The target is the HTH-type transcriptional regulator SinR from Bacillota.

Target sequence: MGLKLKLKRIEKGFKQCELAEKIGVSRYSLSALERGKVKNPNLEVIKKISEILETPVQELFFNDNE

Starting nanobody, numbered sequentially along the chain: QVQLQESGGGLVQPGGSLRLSCAASGYTSDDYDDNWVRQAPGEGREWVSGISGISGTIYYADSVKGRFTIARDNVKNTLYLLMDSLKSDDTAVYYCARLVRDRARNQWDPYWGQGTQVTVSS

Predicted starting complex, target first:
Amino acid sequence: MGLKLKLKRIEKGFKQCELAEKIGVSRYSLSALERGKVKNPNLEVIKKISEILETPVQELFFNDNE
Amino acid sequence: QVQLQESGGGLVQPGGSLRLSCAASGYTSDDYDDNWVRQAPGEGREWVSGISGISGTIYYADSVKGRFTIARDNVKNTLYLLMDSLKSDDTAVYYCARLVRDRARNQWDPYWGQGTQVTVSS
């Protein structure tokens, strides 16, 4: 998980700070998620990302192309 | 806990069809999603398709929509991937993966099969 999250954010037209605010995390935490640096992200955080980006949790979770 | 075993991979010509199976044994909670994930040589893993365990909602990656069909037989505890109109860039090792929700630890736990090779020769 990481690159797919970043690509979907850009596709939906969100700046990193805007998405971080909607999820309820710091911009730093979102940056770490997008760079694949978080191995077991919080269940509720991924669920919020999935809802906001209209992207299945599985698609976010299983893609690891950096 | 759960053990997953894929089968049905092989060599096929472009435009051909193939059916993959994934037999599940052992126990997890009912709160899971079943998935197909593939990995081409030298590439990262790419999610292909999934089916939600509770709702039965089916999802496809854009790269396979209209060509692949996911199905699950709950009686046989078997997941299927029907692949049609195969292309050379579908060549990969295909894994089934069960994503189990662990609410107590507030995370998802993935369980992986060993993979089955699909080769589409041009």

All structures and verdicts on binding here come from computation, and none has been measured.

## Variant 1: R103Y and Q107R

Together, the CDR3 mutations R103Y and Q107R are predicted to stabilize the complex. Arg103 has no lasting contact, whereas the tyrosine replacing it rests against target Leu43. Gln107 only grazes target Asn40 and Leu43, while Arg107 settles against Asn40. An aromatic ring is a plausible cover for an exposed leucine, but the gain cannot be assigned to either mutation alone. Both are carried forward in the current lead.

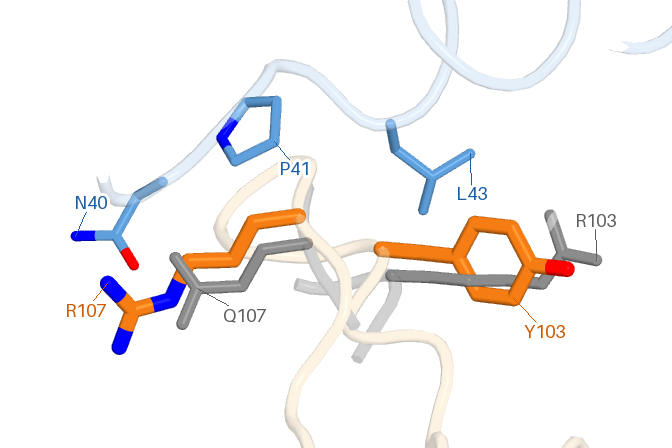
R103Y and Q107R near target Asn40, Pro41 and Leu43, with old side chains in gray, new ones in orange and target residues in blue. Here and below, any dashes link polar atoms that lie close in one sampled model; the text follows the consensus of the predictions, so the two can differ.

## Variant 2: Y59I and A97Q

Y59I in CDR2 and A97Q in CDR3 are predicted to destabilize the complex severely. In the current lead, Tyr59 lies against target Pro56 and Gln58, and Ala97 meets target Phe62. The variant has no reliably modelled binding position. Glutamine may be too large and polar for the space beside Phe62, although losing the tyrosine ring could also matter. Neither mutation is kept.

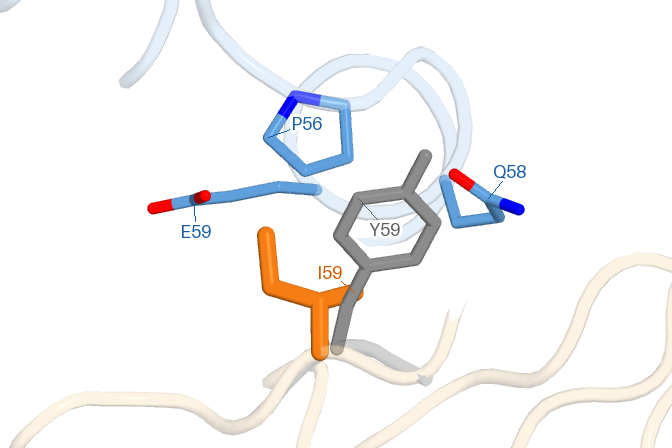
Y59I near target Pro56, Gln58 and Glu59, with the variant laid onto the earlier pose.

## Variant 3: R101H and D102F

The CDR3 pair R101H and D102F is predicted to destabilize the complex. Arg101 and Asp102 each brush target Leu43, and neither new ring holds a steady contact. Placing an aromatic residue near a hydrophobic patch evidently does not ensure that the two meet. The lost contacts are so light that they explain little, and the current lead stands.

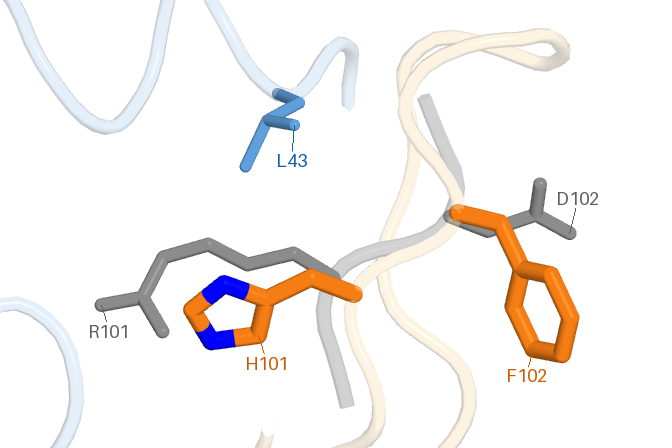
R101H and D102F beside target Leu43.

## Variant 4: R101K and D102N

At the same positions, R101K and D102N are predicted to destabilize the complex greatly. Lysine retains the positive charge, and asparagine keeps the shape of aspartate without its charge, yet no dependable arrangement of the two proteins emerges. The faint contacts of the original residues with target Leu43 do not account for this. An effect on the conformation of CDR3 is one possibility. The pair is discarded.

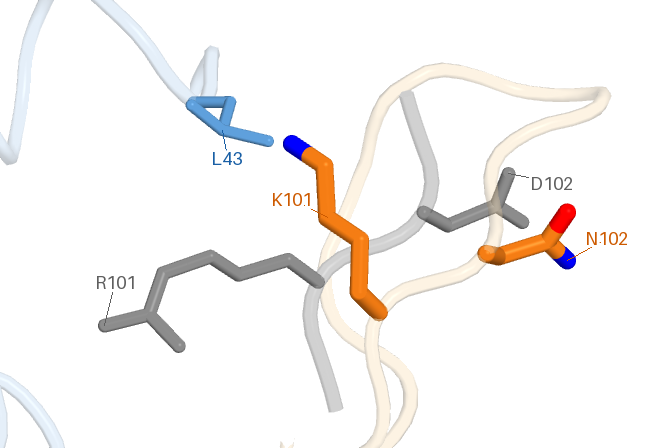
R101K and D102N beside target Leu43, with the variant superimposed on the earlier pose.

## Variant 5: W108I and D109H

Further along CDR3, W108I and D109H are predicted to stabilize the complex. Trp108 spans target Leu43, Val57 and Phe61. The smaller Ile108 keeps Phe61, reaches Pro41 and forms a backbone hydrogen bond with target Asn40. His109 also hydrogen-bonds to Asn40, where Asp109 has no stable partner.

Elsewhere, binder Leu99 gains contact with target Gln58, and Asn106 bonds to the backbone of target Glu44. Binder Asp33 loses its hydrogen bond to Gln58, and Arg107 its packing against Asn40. Less bulk at 108 may let the loop fit the target more closely, though the two mutations are not separated. This variant becomes the current lead.

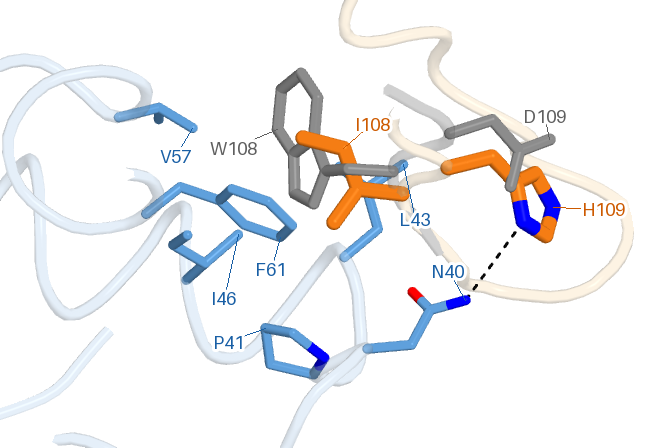
W108I and D109H among target Asn40, Pro41, Leu43, Ile46, Val57 and Phe61.

## Variant 6: D33Y and R107Q

Combining D33Y in CDR1 with the reversion R107Q is predicted to destabilize the complex sharply. Tyr33 leans on target Gln58, which Asp33 hardly reaches. Gln107 lies against target Asn40 but lacks the hydrogen bond that Arg107 now makes to target Asn42, and the backbone bond from binder Ile108 to Asn40 disappears. The added packing may not repay these polar losses. Both mutations are dropped.

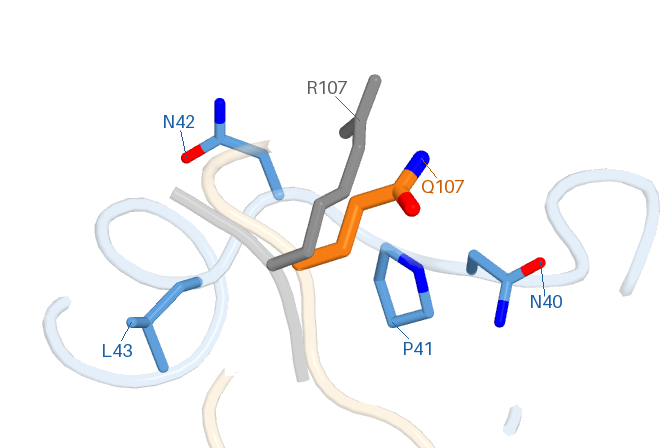
R107Q alongside target Asn40, Pro41, Asn42 and Leu43.

## Variant 7: R101M and N106S

R101M with N106S is predicted to leave the stability of the complex about unchanged. Met101 covers target Leu43 as Arg101 does in the current lead, suggesting that this contact relies on the nonpolar length of the side chain. Ser106 preserves the main-chain hydrogen bond with Leu43 but gives up the further bonds of Asn106 to the target backbone at Leu43 and Glu44. In possible compensation, binder Tyr103 bonds to target Lys47 and Ile108 meets target Ile46. The current lead is retained.

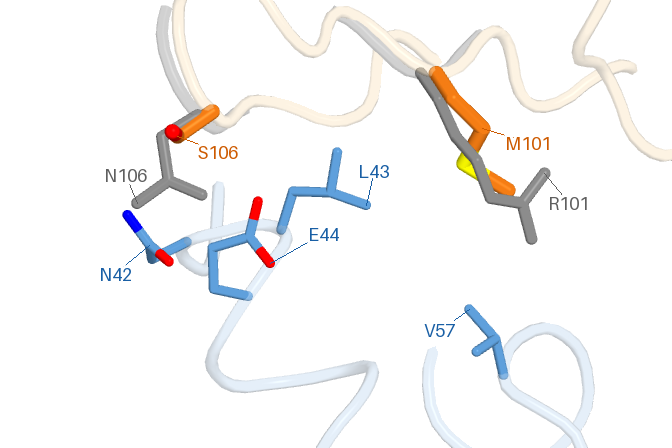
R101M and N106S with target Asn42, Leu43, Glu44 and Val57.

## Variant 8: D33Q and P110A

D33Q in CDR1 and P110A in CDR3 are predicted to stabilize the complex. The longer, neutral Gln33 rests against target Gln58, which aspartate only skims. Pro110 contacts target Phe61, whereas Ala110 touches both Phe61 and Phe62, perhaps because removing the proline ring lets the loop adjust.

Binder Ile108 gains target Ile46 but loses its backbone bond to target Asn40, against which His109 now packs. Binder Tyr59 eases away from target Pro56 and Gln58. The net benefit belongs to the pair, and both mutations enter the current lead.

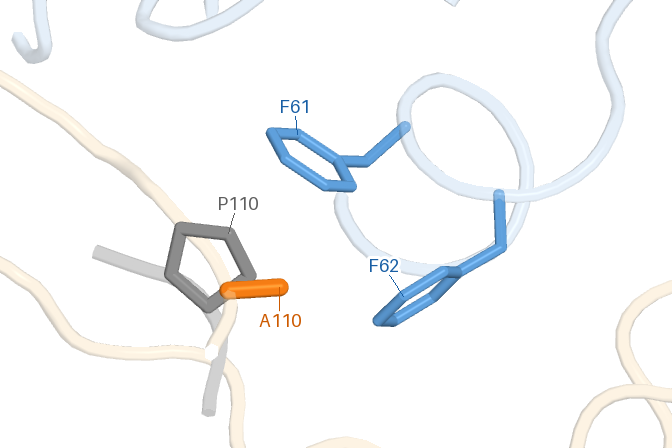
P110A next to target Phe61 and Phe62.

## Variant 9: N35D and H109A

N35D in CDR1, paired with H109A in CDR3, is predicted to destabilize the complex strongly. Asp35 contacts target Phe62 just as Asn35 does, but it puts a negative charge against a nonpolar ring, where shedding water is probably costly. Ala109 only grazes target Asn40 and Phe61, losing the fuller contact of histidine with Asn40. Either change could be responsible, and neither is adopted.

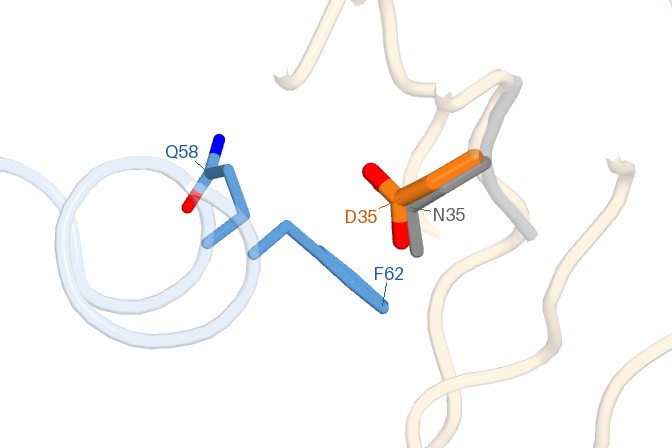
N35D near target Gln58 and Phe62.

## Variant 10: N106M and H109N

The CDR3 mutations N106M and H109N are predicted to destabilize the complex markedly. Met106 keeps the main-chain bond with target Leu43 and adds packing against Leu43 and Glu44. Asn109 hydrogen-bonds to target Asn40 in place of the packing by histidine. Binder Tyr59 and Ile108 recover earlier contacts, while Gln33 loses target Gln58. These changes do not explain so large a penalty: an interface can look richer and still fare worse. The current lead stays.

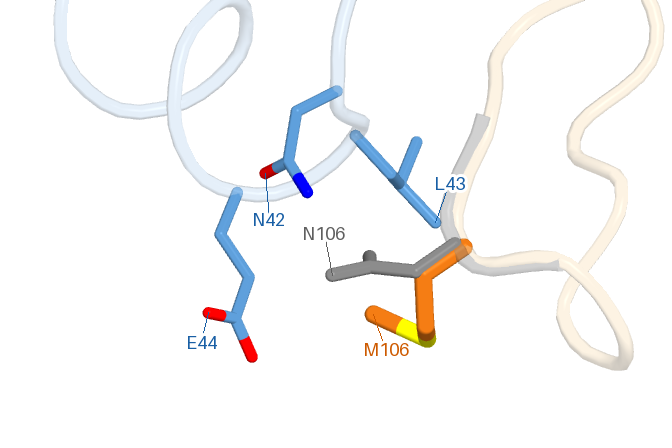
N106M beside target Asn42, Leu43 and Glu44.

## Variant 11: R107Q and I108F

R107Q and I108F are predicted to destabilize the complex severely. Gln107 settles on target Asn40, where arginine only skirts the segment from Asn40 to Leu43. Phe108 contacts target Leu43, Ile46, Val57 and Phe61, much like the original tryptophan, but lacks both the packing and the main-chain bond of Ile108 with target Pro41.

Binder His109 also loses Asn40, and Arg101 comes close to the like charge of target Lys47. A large ring at 108 may hold the loop away from Pro41, though the reversion at 107 could share the blame. Neither is kept.

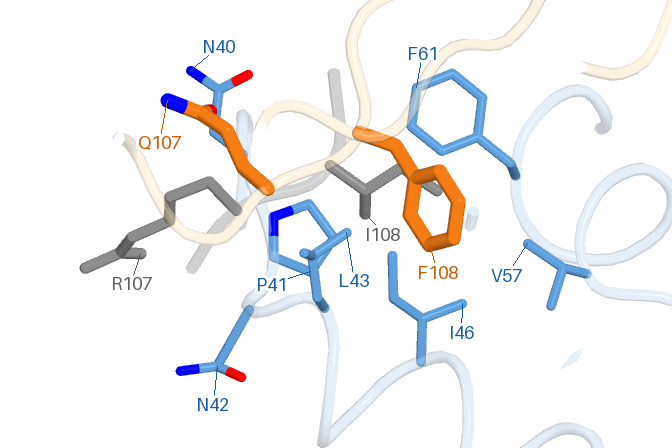
R107Q and I108F among target Asn40, Pro41, Leu43, Ile46, Val57 and Phe61.

## Variant 12: Q33L and A110V

Introducing Q33L and A110V is predicted to destabilize the complex greatly. Leu33 makes only glancing contact with target Gln58, against which glutamine packs. Val110 still meets target Phe61 and Phe62, but binder Ile108 trades its packing and main-chain bond with target Pro41 for contact with Leu43. The branched valine may displace the neighboring part of the loop. The current lead is unchanged.

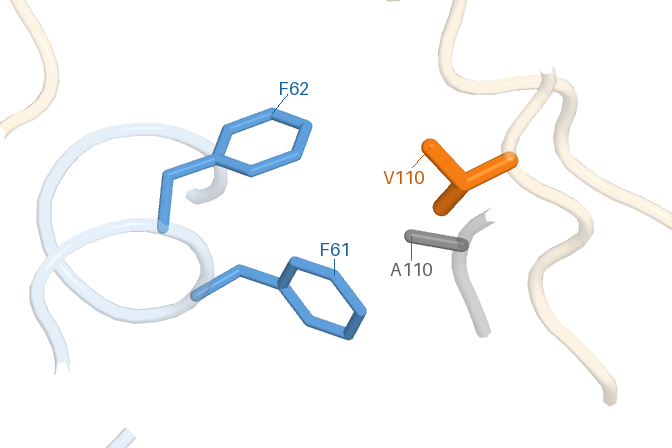
A110V next to target Phe61 and Phe62.

## Variant 13: A97Q and N106H

A97Q, this time with N106H, is predicted to destabilize the complex sharply. In the current lead, Ala97 touches target Phe62 and Asn106 pairs its backbone with that of target Leu43. The variant cannot be placed on the target with confidence and is set aside. Both variants carrying Gln97 behave this way, which suggests limited room beside Phe62, although each includes a second mutation.

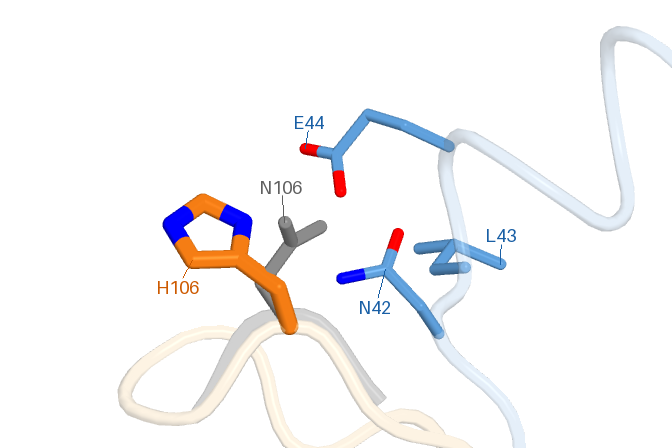
N106H near target Asn42, Leu43 and Glu44.

## Variant 14: N106S and I108A

Shortening two CDR3 side chains through N106S and I108A is predicted to destabilize the complex strongly. No trustworthy pose remains, so the new contacts are unknown. Ser106 is tolerated in variant 7, albeit in another background, which points tentatively to position 108. A methyl group is unlikely to fill the space that isoleucine occupies among target Pro41, Ile46 and Phe61. The pair is not retained.

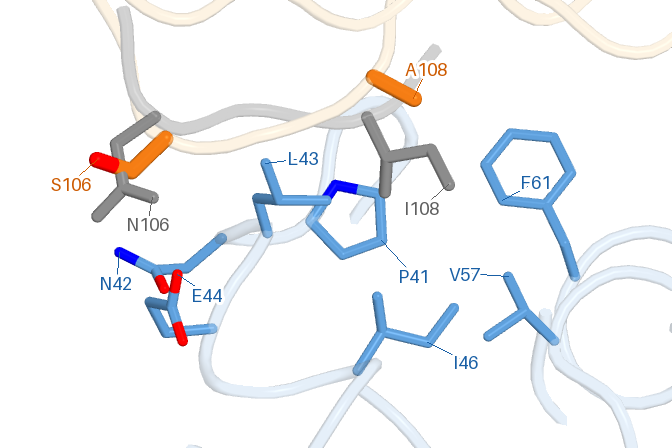
N106S and I108A laid onto the earlier pose, near target Pro41, Leu43, Glu44, Ile46 and Phe61.

## Variant 15: N35Q and A97Y

N35Q in CDR1 and A97Y in CDR3 are predicted to destabilize the complex severely. Asn35 and Ala97 both border target Phe62, and enlarging them together leaves no convincing model of the complex. A likely reading is that the new side chains take up the space needed by the target's ring. The current lead keeps the smaller residues.

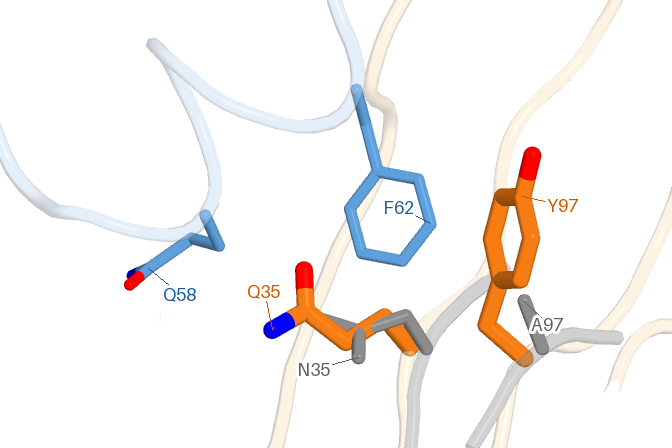
N35Q and A97Y near target Gln58 and Phe62, with the variant placed in the earlier pose.

## Variant 16: N106K and R107W

The adjacent mutations N106K and R107W are predicted to destabilize the complex greatly. Neither new residue keeps a steady contact, so the main-chain bond from position 106 to target Leu43 is gone. The nanobody shifts on the target, His109 leaves target Asn40, and framework Arg45 loses its salt bridge with target Asp64. A local change in CDR3 thus appears to disturb other parts of the interface. The variant is rejected.

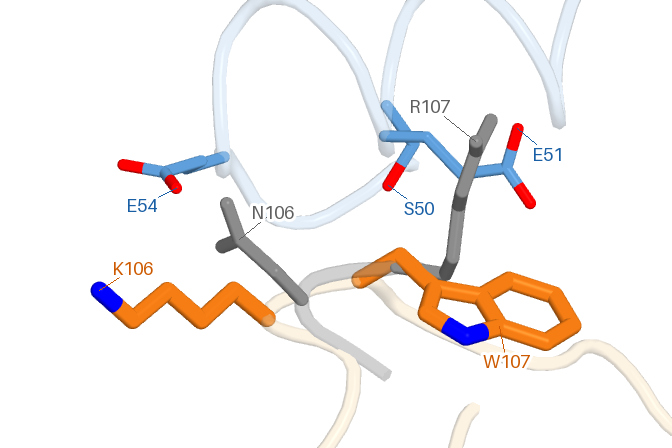
N106K and R107W with target Ser50, Glu51 and Glu54, the old binder laid onto the new pose.

## Variant 17: Y59H and R101S

Y59H in CDR2 with R101S in CDR3 is predicted to destabilize the complex. His59, like the tyrosine, lies at the fringe of target Gln58, and Ser101 still contacts target Leu43. The clearer changes are indirect: binder Gln33 loses Gln58 and His109 loses target Asn40, while Ile108 gains Leu43. These shifts may underlie the penalty, since the contacts at the mutated positions reveal little. Neither mutation is carried forward.

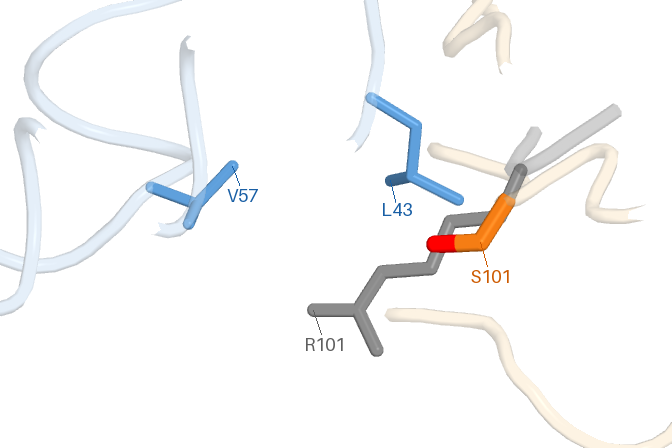
R101S beside target Leu43 and Val57.

## The resulting design

The best design is variant 8, which carries D33Q, R103Y, Q107R, W108I, D109H and P110A. It is predicted to form a far more stable complex than the starting nanobody, and its interface is modelled with confidence.

Final sequence: QVQLQESGGGLVQPGGSLRLSCAASGYTSDDYQDNWVRQAPGEGREWVSGISGISGTIYYADSVKGRFTIARDNVKNTLYLLMDSLKSDDTAVYYCARLVRDYARNRIHAYWGQGTQVTVSS

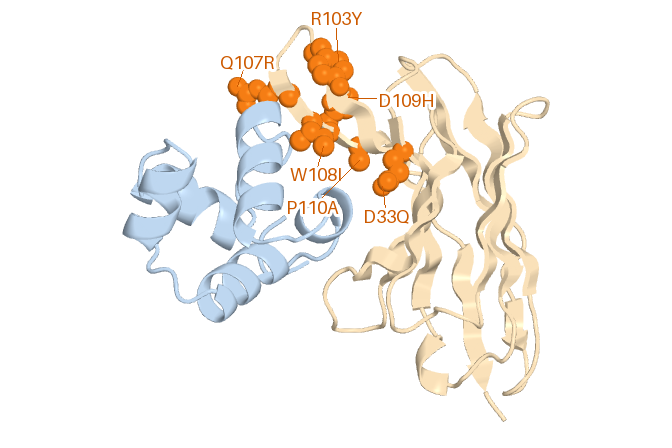
The whole final complex, with the target in pale blue, the binder in pale orange and side chains that differ from the start as orange spheres.

## What SinR asks of a binder

The predictions favor a close, uncharged enclosure for target Phe61 and Phe62. Binder Val37, Trp47, Leu99 and Trp112 supply hydrophobic surface, though none is varied here, alongside neutral Asn35 and small alanines at 97 and 110. At the edge, Gln33 meets target Gln58, and framework Arg45 forms a salt bridge with target Asp64.

Along the target segment from Asn40 to Leu43, the models favor a CDR3 that makes main-chain hydrogen bonds from positions 106 and 108. Position 108 suits a medium-sized aliphatic residue such as isoleucine, flanked by Arg107 and His109. Target Leu43 is covered by Tyr103 and a long side chain at 101, either arginine or, apparently, methionine.

The predictions argue against added bulk at 97 or 110, a negative charge at 35, an aromatic ring or alanine at 108, and large replacements at 106. Because every mutation is tested with a partner, each of these preferences remains an inference.